Side-chain replacements in a nanobody against a C-type lysozyme inhibitor domain-containing protein

The binder, a 122-residue nanobody, covered a surface of strands and neighbouring loops on a C-type lysozyme inhibitor domain-containing protein from Rhodobacterales. None of the binders was made or assayed, and all structures and outcomes were computed.

Target sequence: MRALAATVAFAALAACGDRSSVATYTCPRGPDLTVEYSDAGATLYFPDGRSELLPRPDPERPNLYAKPGYRWSTGGRDGRLDQGSASYICDQMRG

Starting binder sequence: EVQVVESGGGLVQPGGSLRLSCAASGFTFSFTSYDMGWYRQAPGNQHERVAIIFDNGNANYPDSVKGRFTISRDNAKNTGYLQMNSLKSEDTAVYYCATYVLYSDGRFEKYWGQGTQVTVSS

Co-folded model of the target and the binder:
């Protein structure tokens, strides 16, 4: 019975096993984004169905996610997307 | 602490022009760059961004003001400007400047001014 309670706790841990969080952003004059934050970084989901995983290149800068061609900088409910030479200021939607 | 102060609002007739200023000050030694944006709010409406200018000088606008409004910046004065031409009654609003500061430690922070009233009326 205690092993079944631990199994139920494992099922609850499986339900809580997702370490990621998701936020949606409007980016005026740019792509609206869904961003999944995880231990691997920020995965940017674009309206055309493309996705890009941006790691954290510097652990001393935890709000910065980047790889060649992409930068995502966050603070509060705001984000800045740099994509090539284009830049966008984005606002998090209320879920 | 960063402070943002707008000026230049007032009463103008339709078709007229105004130039708003956004002076930013109080930057710490640890900032990397900043961007500036202008927002407006008319009674009963949500805030609308009407212009943004980035640290590299690139700017963009929504269709409602494109071709009539021009944002610019003078980095020596830490001041941004919104030139508003061909003003219409629907441009009547409180205009707010927002300054987005990127700090060297990676924080991206937004600072608002207190607003300046623009009224377009005959």
């Amino acid at each position: 019975m205690r092993a079944l309670a631990a199994t139920v706790a494992f099922a609850a841990l499986a339900a809580c096993g997702d370490r990621s969080s998701v936020a949606t952003y409007t980016c005026p004059r740019g792509p609206d984004l869904t961003v999944e934050y995880s231990d691997a970084g920020a995965t940017l989901y674009f309206p055309d169905g493309r996705s890009e995983l941006l790691p954290r290149p510097d652990p001393e800068r935890p709000n910065l996610y980047a790889k060649p061609g992409y930068r995502w900088s966050t603070g509060g409910r705001d984000g800045r997307l740099d994509q090539g030479s284009a830049s966008y200021i984005c606002d998090q939607m209320r879920g | 602490e960063v402070q943002v102060v707008e000026s230049g609002g007032g009463l103008v007739q339709p078709g007229g022009s105004l130039r708003l200023s956004c002076a930013a000050s109080g930057f710490t030694f640890s900032f990397t760059s900043y961007d500036m944006g202008w927002y407006r709010q008319a009674p009963g409406n949500q805030h609308e961004r009407v212009a943004i200018i980035f640290d590299n000088g690139n700017a963009n606008y929504p269709d409602s003001v494109k071709g009539r409004f021009t944002i610019s910046r003078d980095n020596a004065k830490n001041t941004g400007y919104l030139q508003m031409n061909s003003l219409k009654s629907e441009d009547t609003a409180v205009y707010y400047c927002a300054t987005y500061v990127l700090y060297s430690d990676g924080r991206f922070e937004k600072y608002w001014g207190q607003g300046t009233q623009v009224t377009v009326s005959s």

Residues were numbered sequentially along each chain, without an antibody numbering scheme. At the start, binder residues D35, I52, F54, Y100 and F108 gathered around the hydrophobic side chain of target I89. Salt bridges joined binder D35 and D55 to target R80, binder K110 to target D78, and binder D63 to target R29. Each trial altered the running best, initially the starting binder, and was compared with it.

Trial 1, D105S in CDR3, gave no appreciable predicted change from the running best. The aspartate had only grazed target R61, and the serine lay just as lightly against target E60, R61 and P62. The charge seemed to matter little at this edge, and D105 was kept.

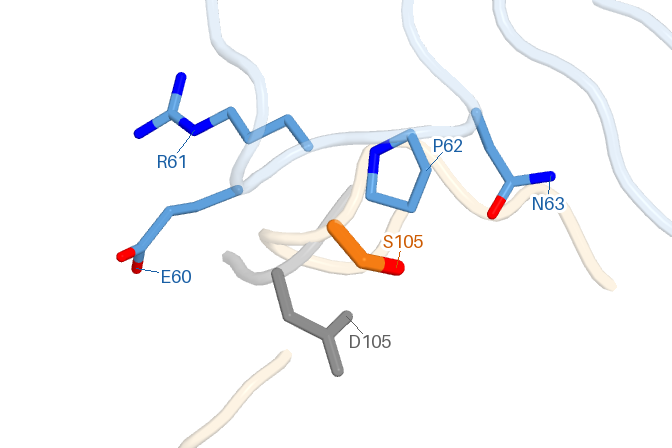
D105S beside target E60, R61, P62 and N63, with the old side chain gray, the new one orange and target residues blue. In every panel, a dashed line is a polar contact in that particular model; a bond that most other predictions lack is treated as absent in the text.

In trial 2, F108R in CDR3 left the nanobody a weaker predicted binder. The phenylalanine had lain across target T74, D78, G79, R80 and I89, whereas the variant could not be placed reliably. A positive charge so near target R80 may have been unfavorable.

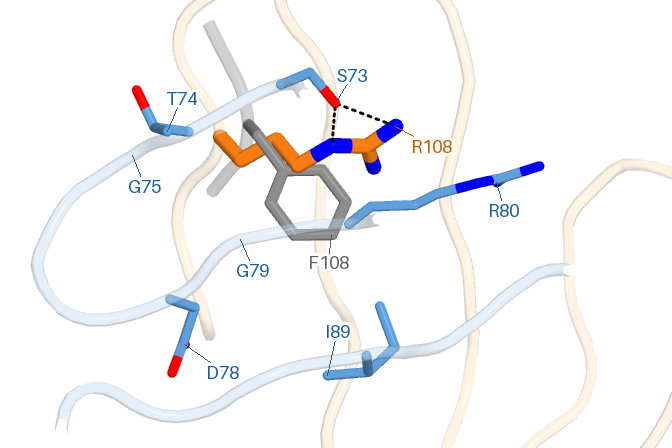
F108R with target T74, D78, G79, R80 and I89.

In trial 3, the Y100L variant's predicted affinity decreased. The CDR3 tyrosine had rested on target I89, and with leucine no dependable binding arrangement emerged. A shorter, branched side chain perhaps could not supply the reach or flat face of a ring.

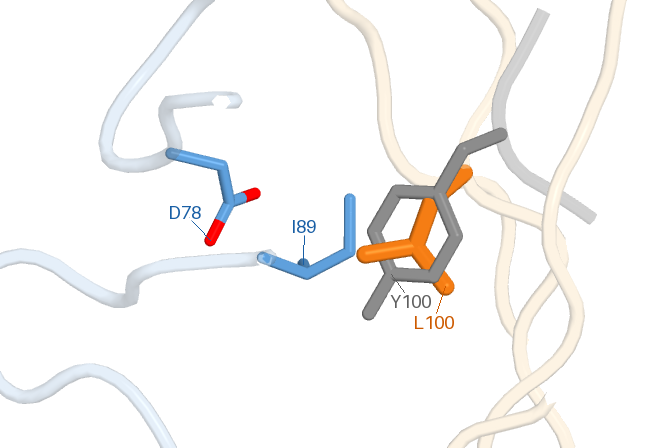
Y100L with target D78 and I89.

Trial 4, D35G in CDR1, was predicted to destabilize the complex. Glycine removed the side chain that had paired with target R80 and touched target I89, and the binder's position became uncertain. Both the missing charge and a looser backbone could have contributed.

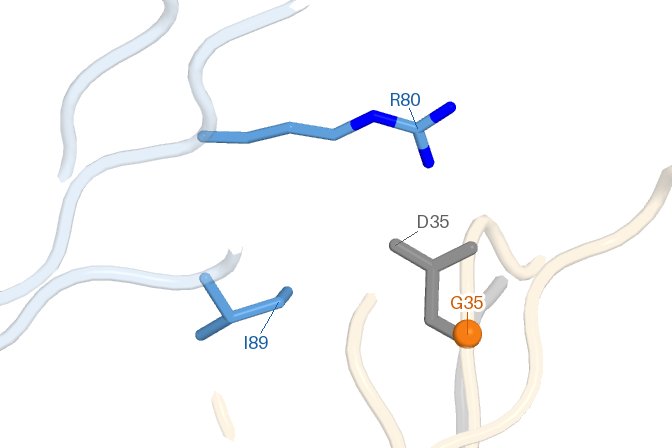
D35G, laid onto the earlier design's pose, with target R80 and I89.

In trial 5, the F54M variant showed reduced binding in the prediction. The CDR2 phenylalanine had covered target S87, Y88 and I89, but the methionine variant had no trustworthy placement. A flexible chain probably matched this stretch of strand less well than a rigid ring.

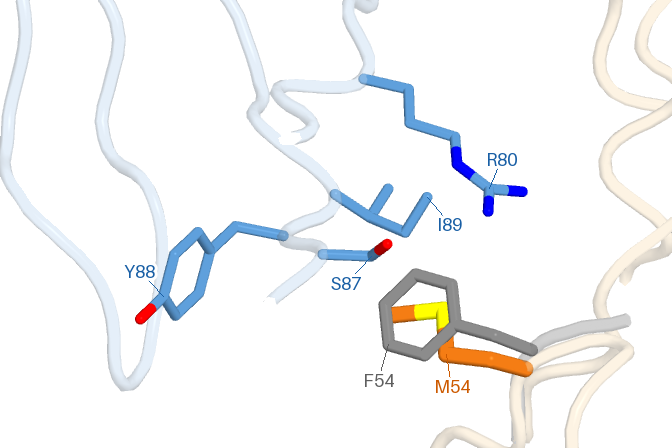
F54M with target R80, S87, Y88 and I89.

Trial 6, D35I, was a predicted regression from the running best. Isoleucine might have suited target I89, but it could not replace the salt bridge to target R80, and the geometry of the complex was left in doubt.

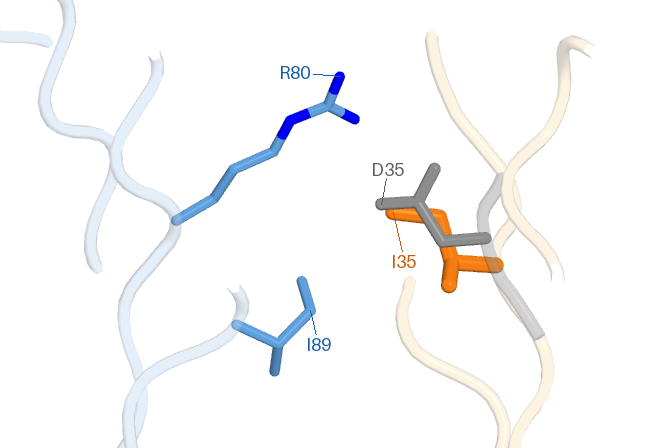
D35I with target R80 and I89.

In trial 7, I52L in CDR2 left the nanobody about as good a binder, as modelled. Leucine met target I89 as isoleucine had, although binder D55 lost its salt bridge to target R80. The position appeared to tolerate an aliphatic side chain of equal size, and the running best was unchanged.

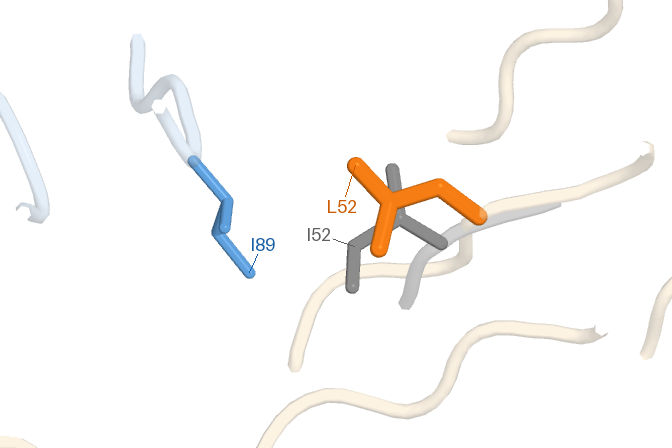
I52L with target I89.

In trial 8, the D35A variant's computed affinity fell. Alanine offered no charge to target R80, and no convincing pose was found. Since alanine does not loosen the backbone as glycine does, the missing carboxylate was the simplest explanation common to glycine, isoleucine and alanine here.

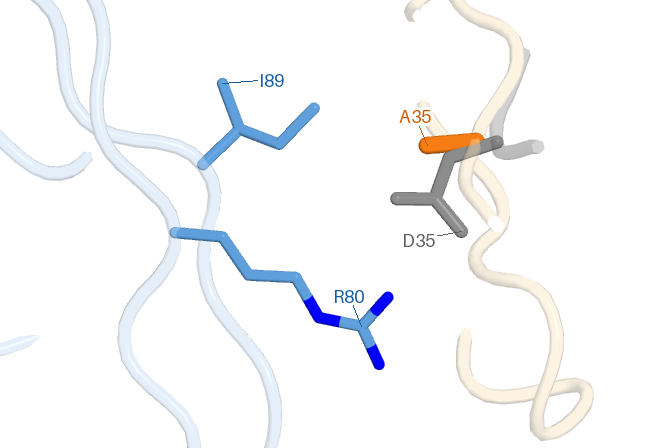
D35A with target R80 and I89.

Trial 9, N60Q in CDR2, was predicted to stabilize the complex. Glutamine kept the asparagine's contact with target R29 and added a hydrogen bond to the backbone of target S87. Its extra methylene presumably brought the amide within reach of the strand. N60Q was carried forward.

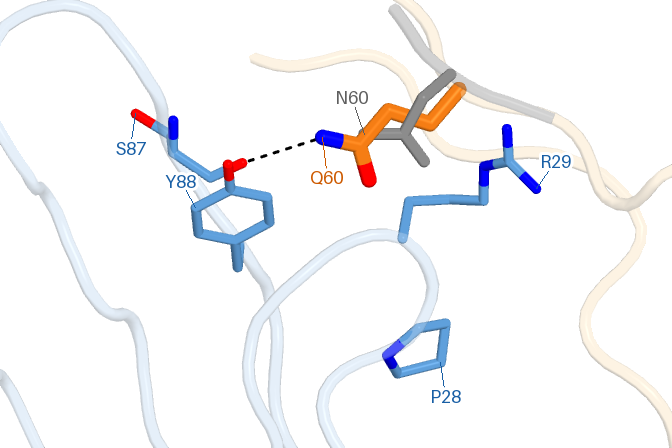
N60Q with target P28, R29, S87 and Y88.

In trial 10, the I52F variant showed greatly reduced predicted binding. Isoleucine had sat against target I89, and with phenylalanine the binder found no settled position. Given that leucine had been tolerated, the ring was probably too bulky for this space.

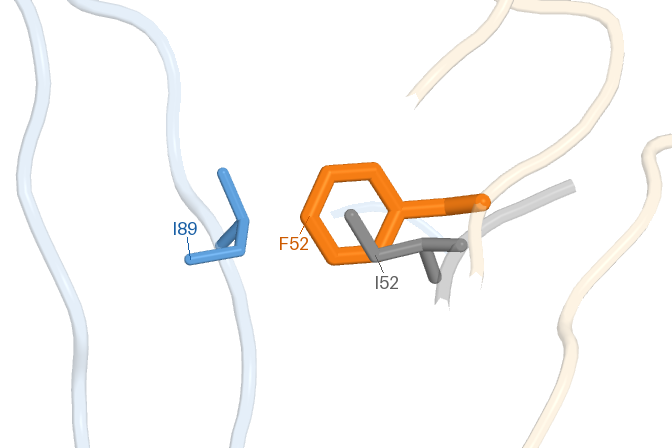
I52F with target I89.

Trial 11, K110R in CDR3, was a predicted improvement on the running best. Like lysine, arginine lay against target D78 and formed a salt bridge with it, but it also paired with target D91. Its broad guanidinium group seemed well suited to these neighbouring acids, and the replacement was retained.

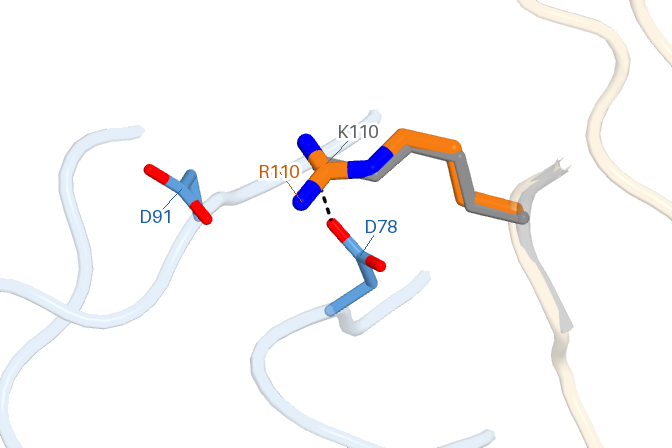
K110R with target D78 and D91.

In trial 12, Y100F and F108L, both in CDR3, left the nanobody a much stronger predicted binder. Without the hydroxyl, F100 still met target I89 and also reached target D78. In the running best, binder F108 had touched target S73, T74, D78, G79, R80 and I89, with backbone-to-backbone hydrogen bonds to T74 and G75. Leucine gave up S73, I89 and the G75 bond but kept the rest, while binder D35 lost contact with target I89. These mostly subtractive changes did not explain the large gain, and neither replacement could be credited alone. Both were carried forward.

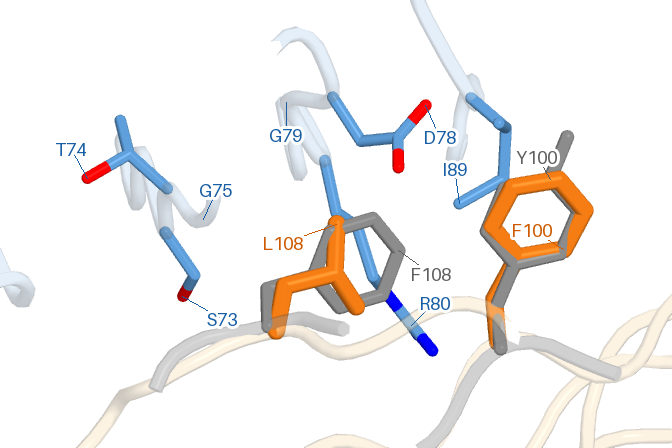
Y100F and F108L with target S73, T74, G75, D78, G79, R80 and I89.

In trial 13, which combined F54Y with the reversion R110K, predicted affinity decreased. Tyrosine kept the ring's contacts with target S87, Y88 and I89 and added a hydrogen bond to the I89 backbone. Lysine paired with target D78, as had arginine, which by then no longer bridged to target D91. Binder D35 and L108 gained contact with target I89, but binder Q60 lost its bond to target S87. That loss may have mattered, though the effects of the two replacements could not be separated.

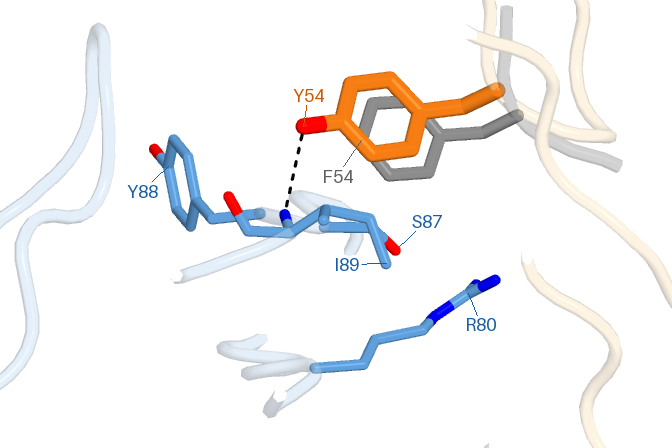
F54Y with target R80, S87, Y88 and I89.

Trial 14, F54L with R107K in CDR3, was predicted to destabilize the complex severely. Leucine reached only target S87, abandoning Y88 and I89, while lysine touched target N63 as arginine had. Binder S104 lost its backbone hydrogen bond to target R61, and binder D35 regained contact with target I89. Reduced coverage of the strand was a plausible cause, although F54L was not tried alone.

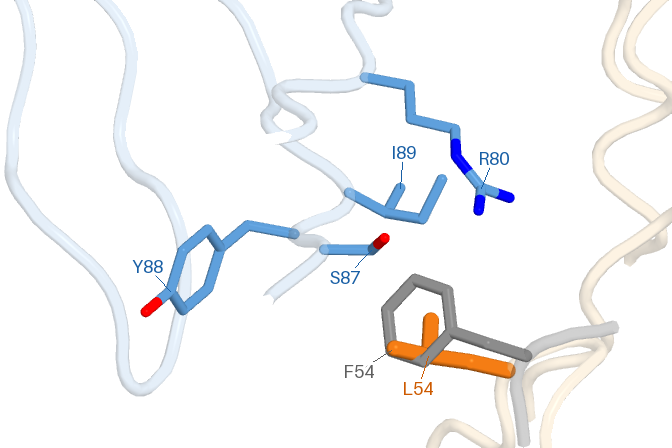
F54L with target R80, S87, Y88 and I89.

In trial 15, the D35Y variant showed sharply reduced binding in the model. The aspartate had been paired with target R80, and the tyrosine variant could not be positioned with confidence. It may have added crowding to the loss of charge.

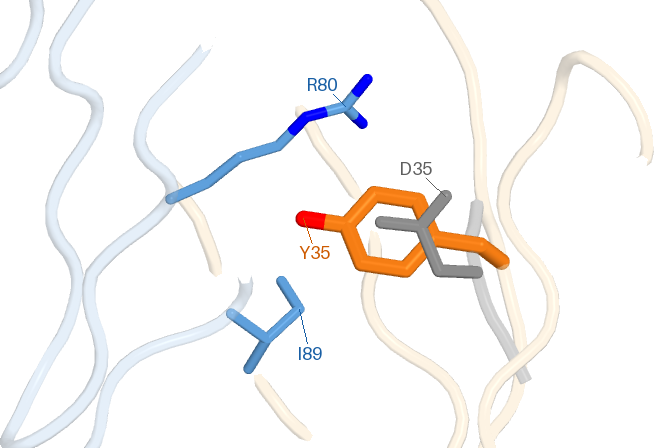
D35Y with target R80 and I89.

Trial 16, G106Y with the reversion L108F, both in CDR3, gave essentially no predicted change from the running best. Where glycine had only skimmed the surface, tyrosine lay against target R61, L64 and R71. Phenylalanine recovered target S73, I89 and the backbone bond to G75, and binder D35 again touched target I89. However, binder D55 lost its salt bridge to target R80, binder F100 its contact with target D78, and binder S104 its bond to target R61. Gains and losses may have cancelled, and neither replacement was kept.

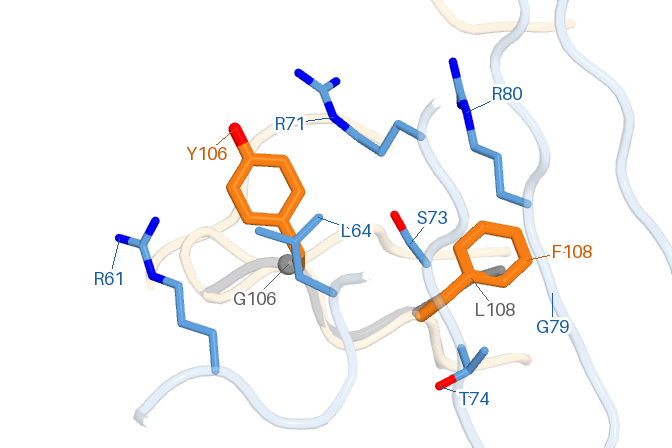
G106Y and L108F, with the old binder laid onto the new pose, beside target R61, L64, R71, S73, T74, G79 and R80.

In trial 17, Y61K in CDR2 and F100L left the nanobody a far weaker predicted binder. Binder Y61 had only brushed target R29, whereas F100 had rested on target D78 and I89, and the variant's own contacts were uncertain. The result was consistent with Y100L, although repulsion between the new lysine and target R29 could also have contributed.

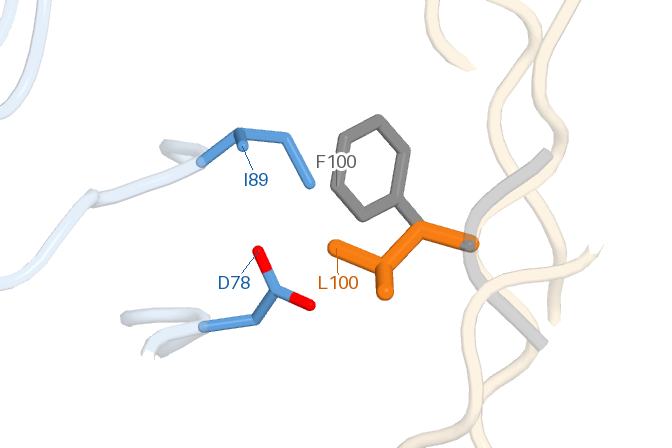
F100L with target D78 and I89.

In trial 18, with F54I and D55W in CDR2, computed affinity dropped steeply. The pair removed both the ring covering target S87, Y88 and I89 and an acid paired with target R80, and no reliable complex was obtained. Either loss, or the bulk of tryptophan, could have been responsible.

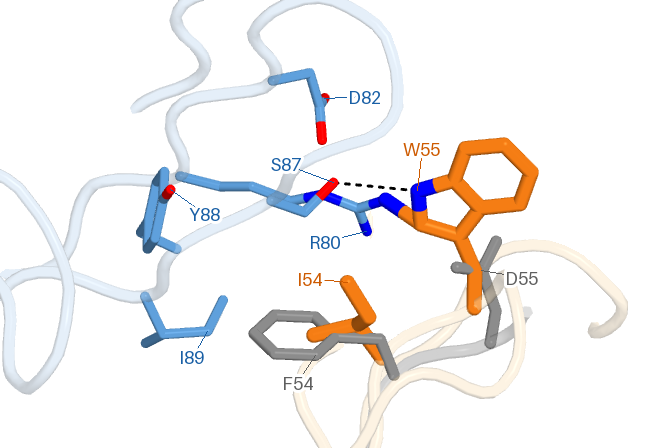
F54I and D55W with target R80, D82, S87, Y88 and I89.

The best design overall was that of trial 12. It carried N60Q, Y100F, F108L and K110R and was predicted to bind far better than the starting nanobody.

Final binder sequence: EVQVVESGGGLVQPGGSLRLSCAASGFTFSFTSYDMGWYRQAPGNQHERVAIIFDNGNAQYPDSVKGRFTISRDNAKNTGYLQMNSLKSEDTAVYYCATFVLYSDGRLERYWGQGTQVTVSS

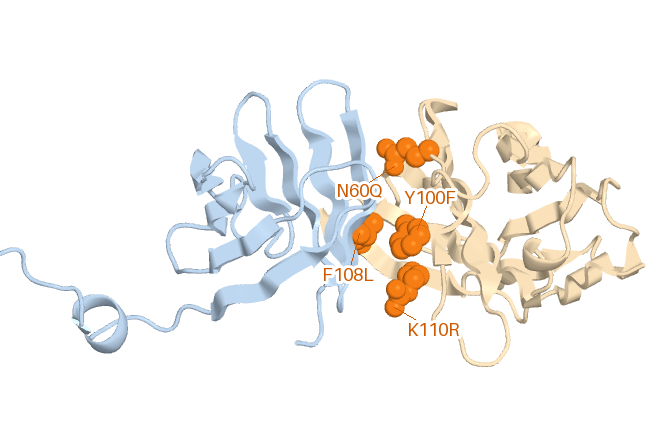
The whole final complex, with the target pale blue, the binder pale orange and side chains that differ from the start as orange spheres.

Taken together, the predictions favored a closely fitted hydrophobic group around target I89, bordered by complementary charges. In the binder, this meant phenylalanine at 54 to cover the strand, isoleucine or leucine at 52, and an aromatic ring at 100, best as phenylalanine combined with leucine at 108. Aspartate at 35, facing target R80, outperformed every alternative tried, whereas the salt bridge from binder D55 was twice lost without a net penalty. Glutamine at binder position 60 was favored for the backbone of target S87, and arginine at 110 beside target D78.

The predictions argued against removing the acid at binder position 35, placing a ring at 52, introducing arginine at 108, or exchanging the rings at 54 and 100 for non-aromatic side chains, although some of that evidence came from paired replacements. The variants altered at 105 and 106 offered no predicted advantage, even where they added contacts at the edge of the interface.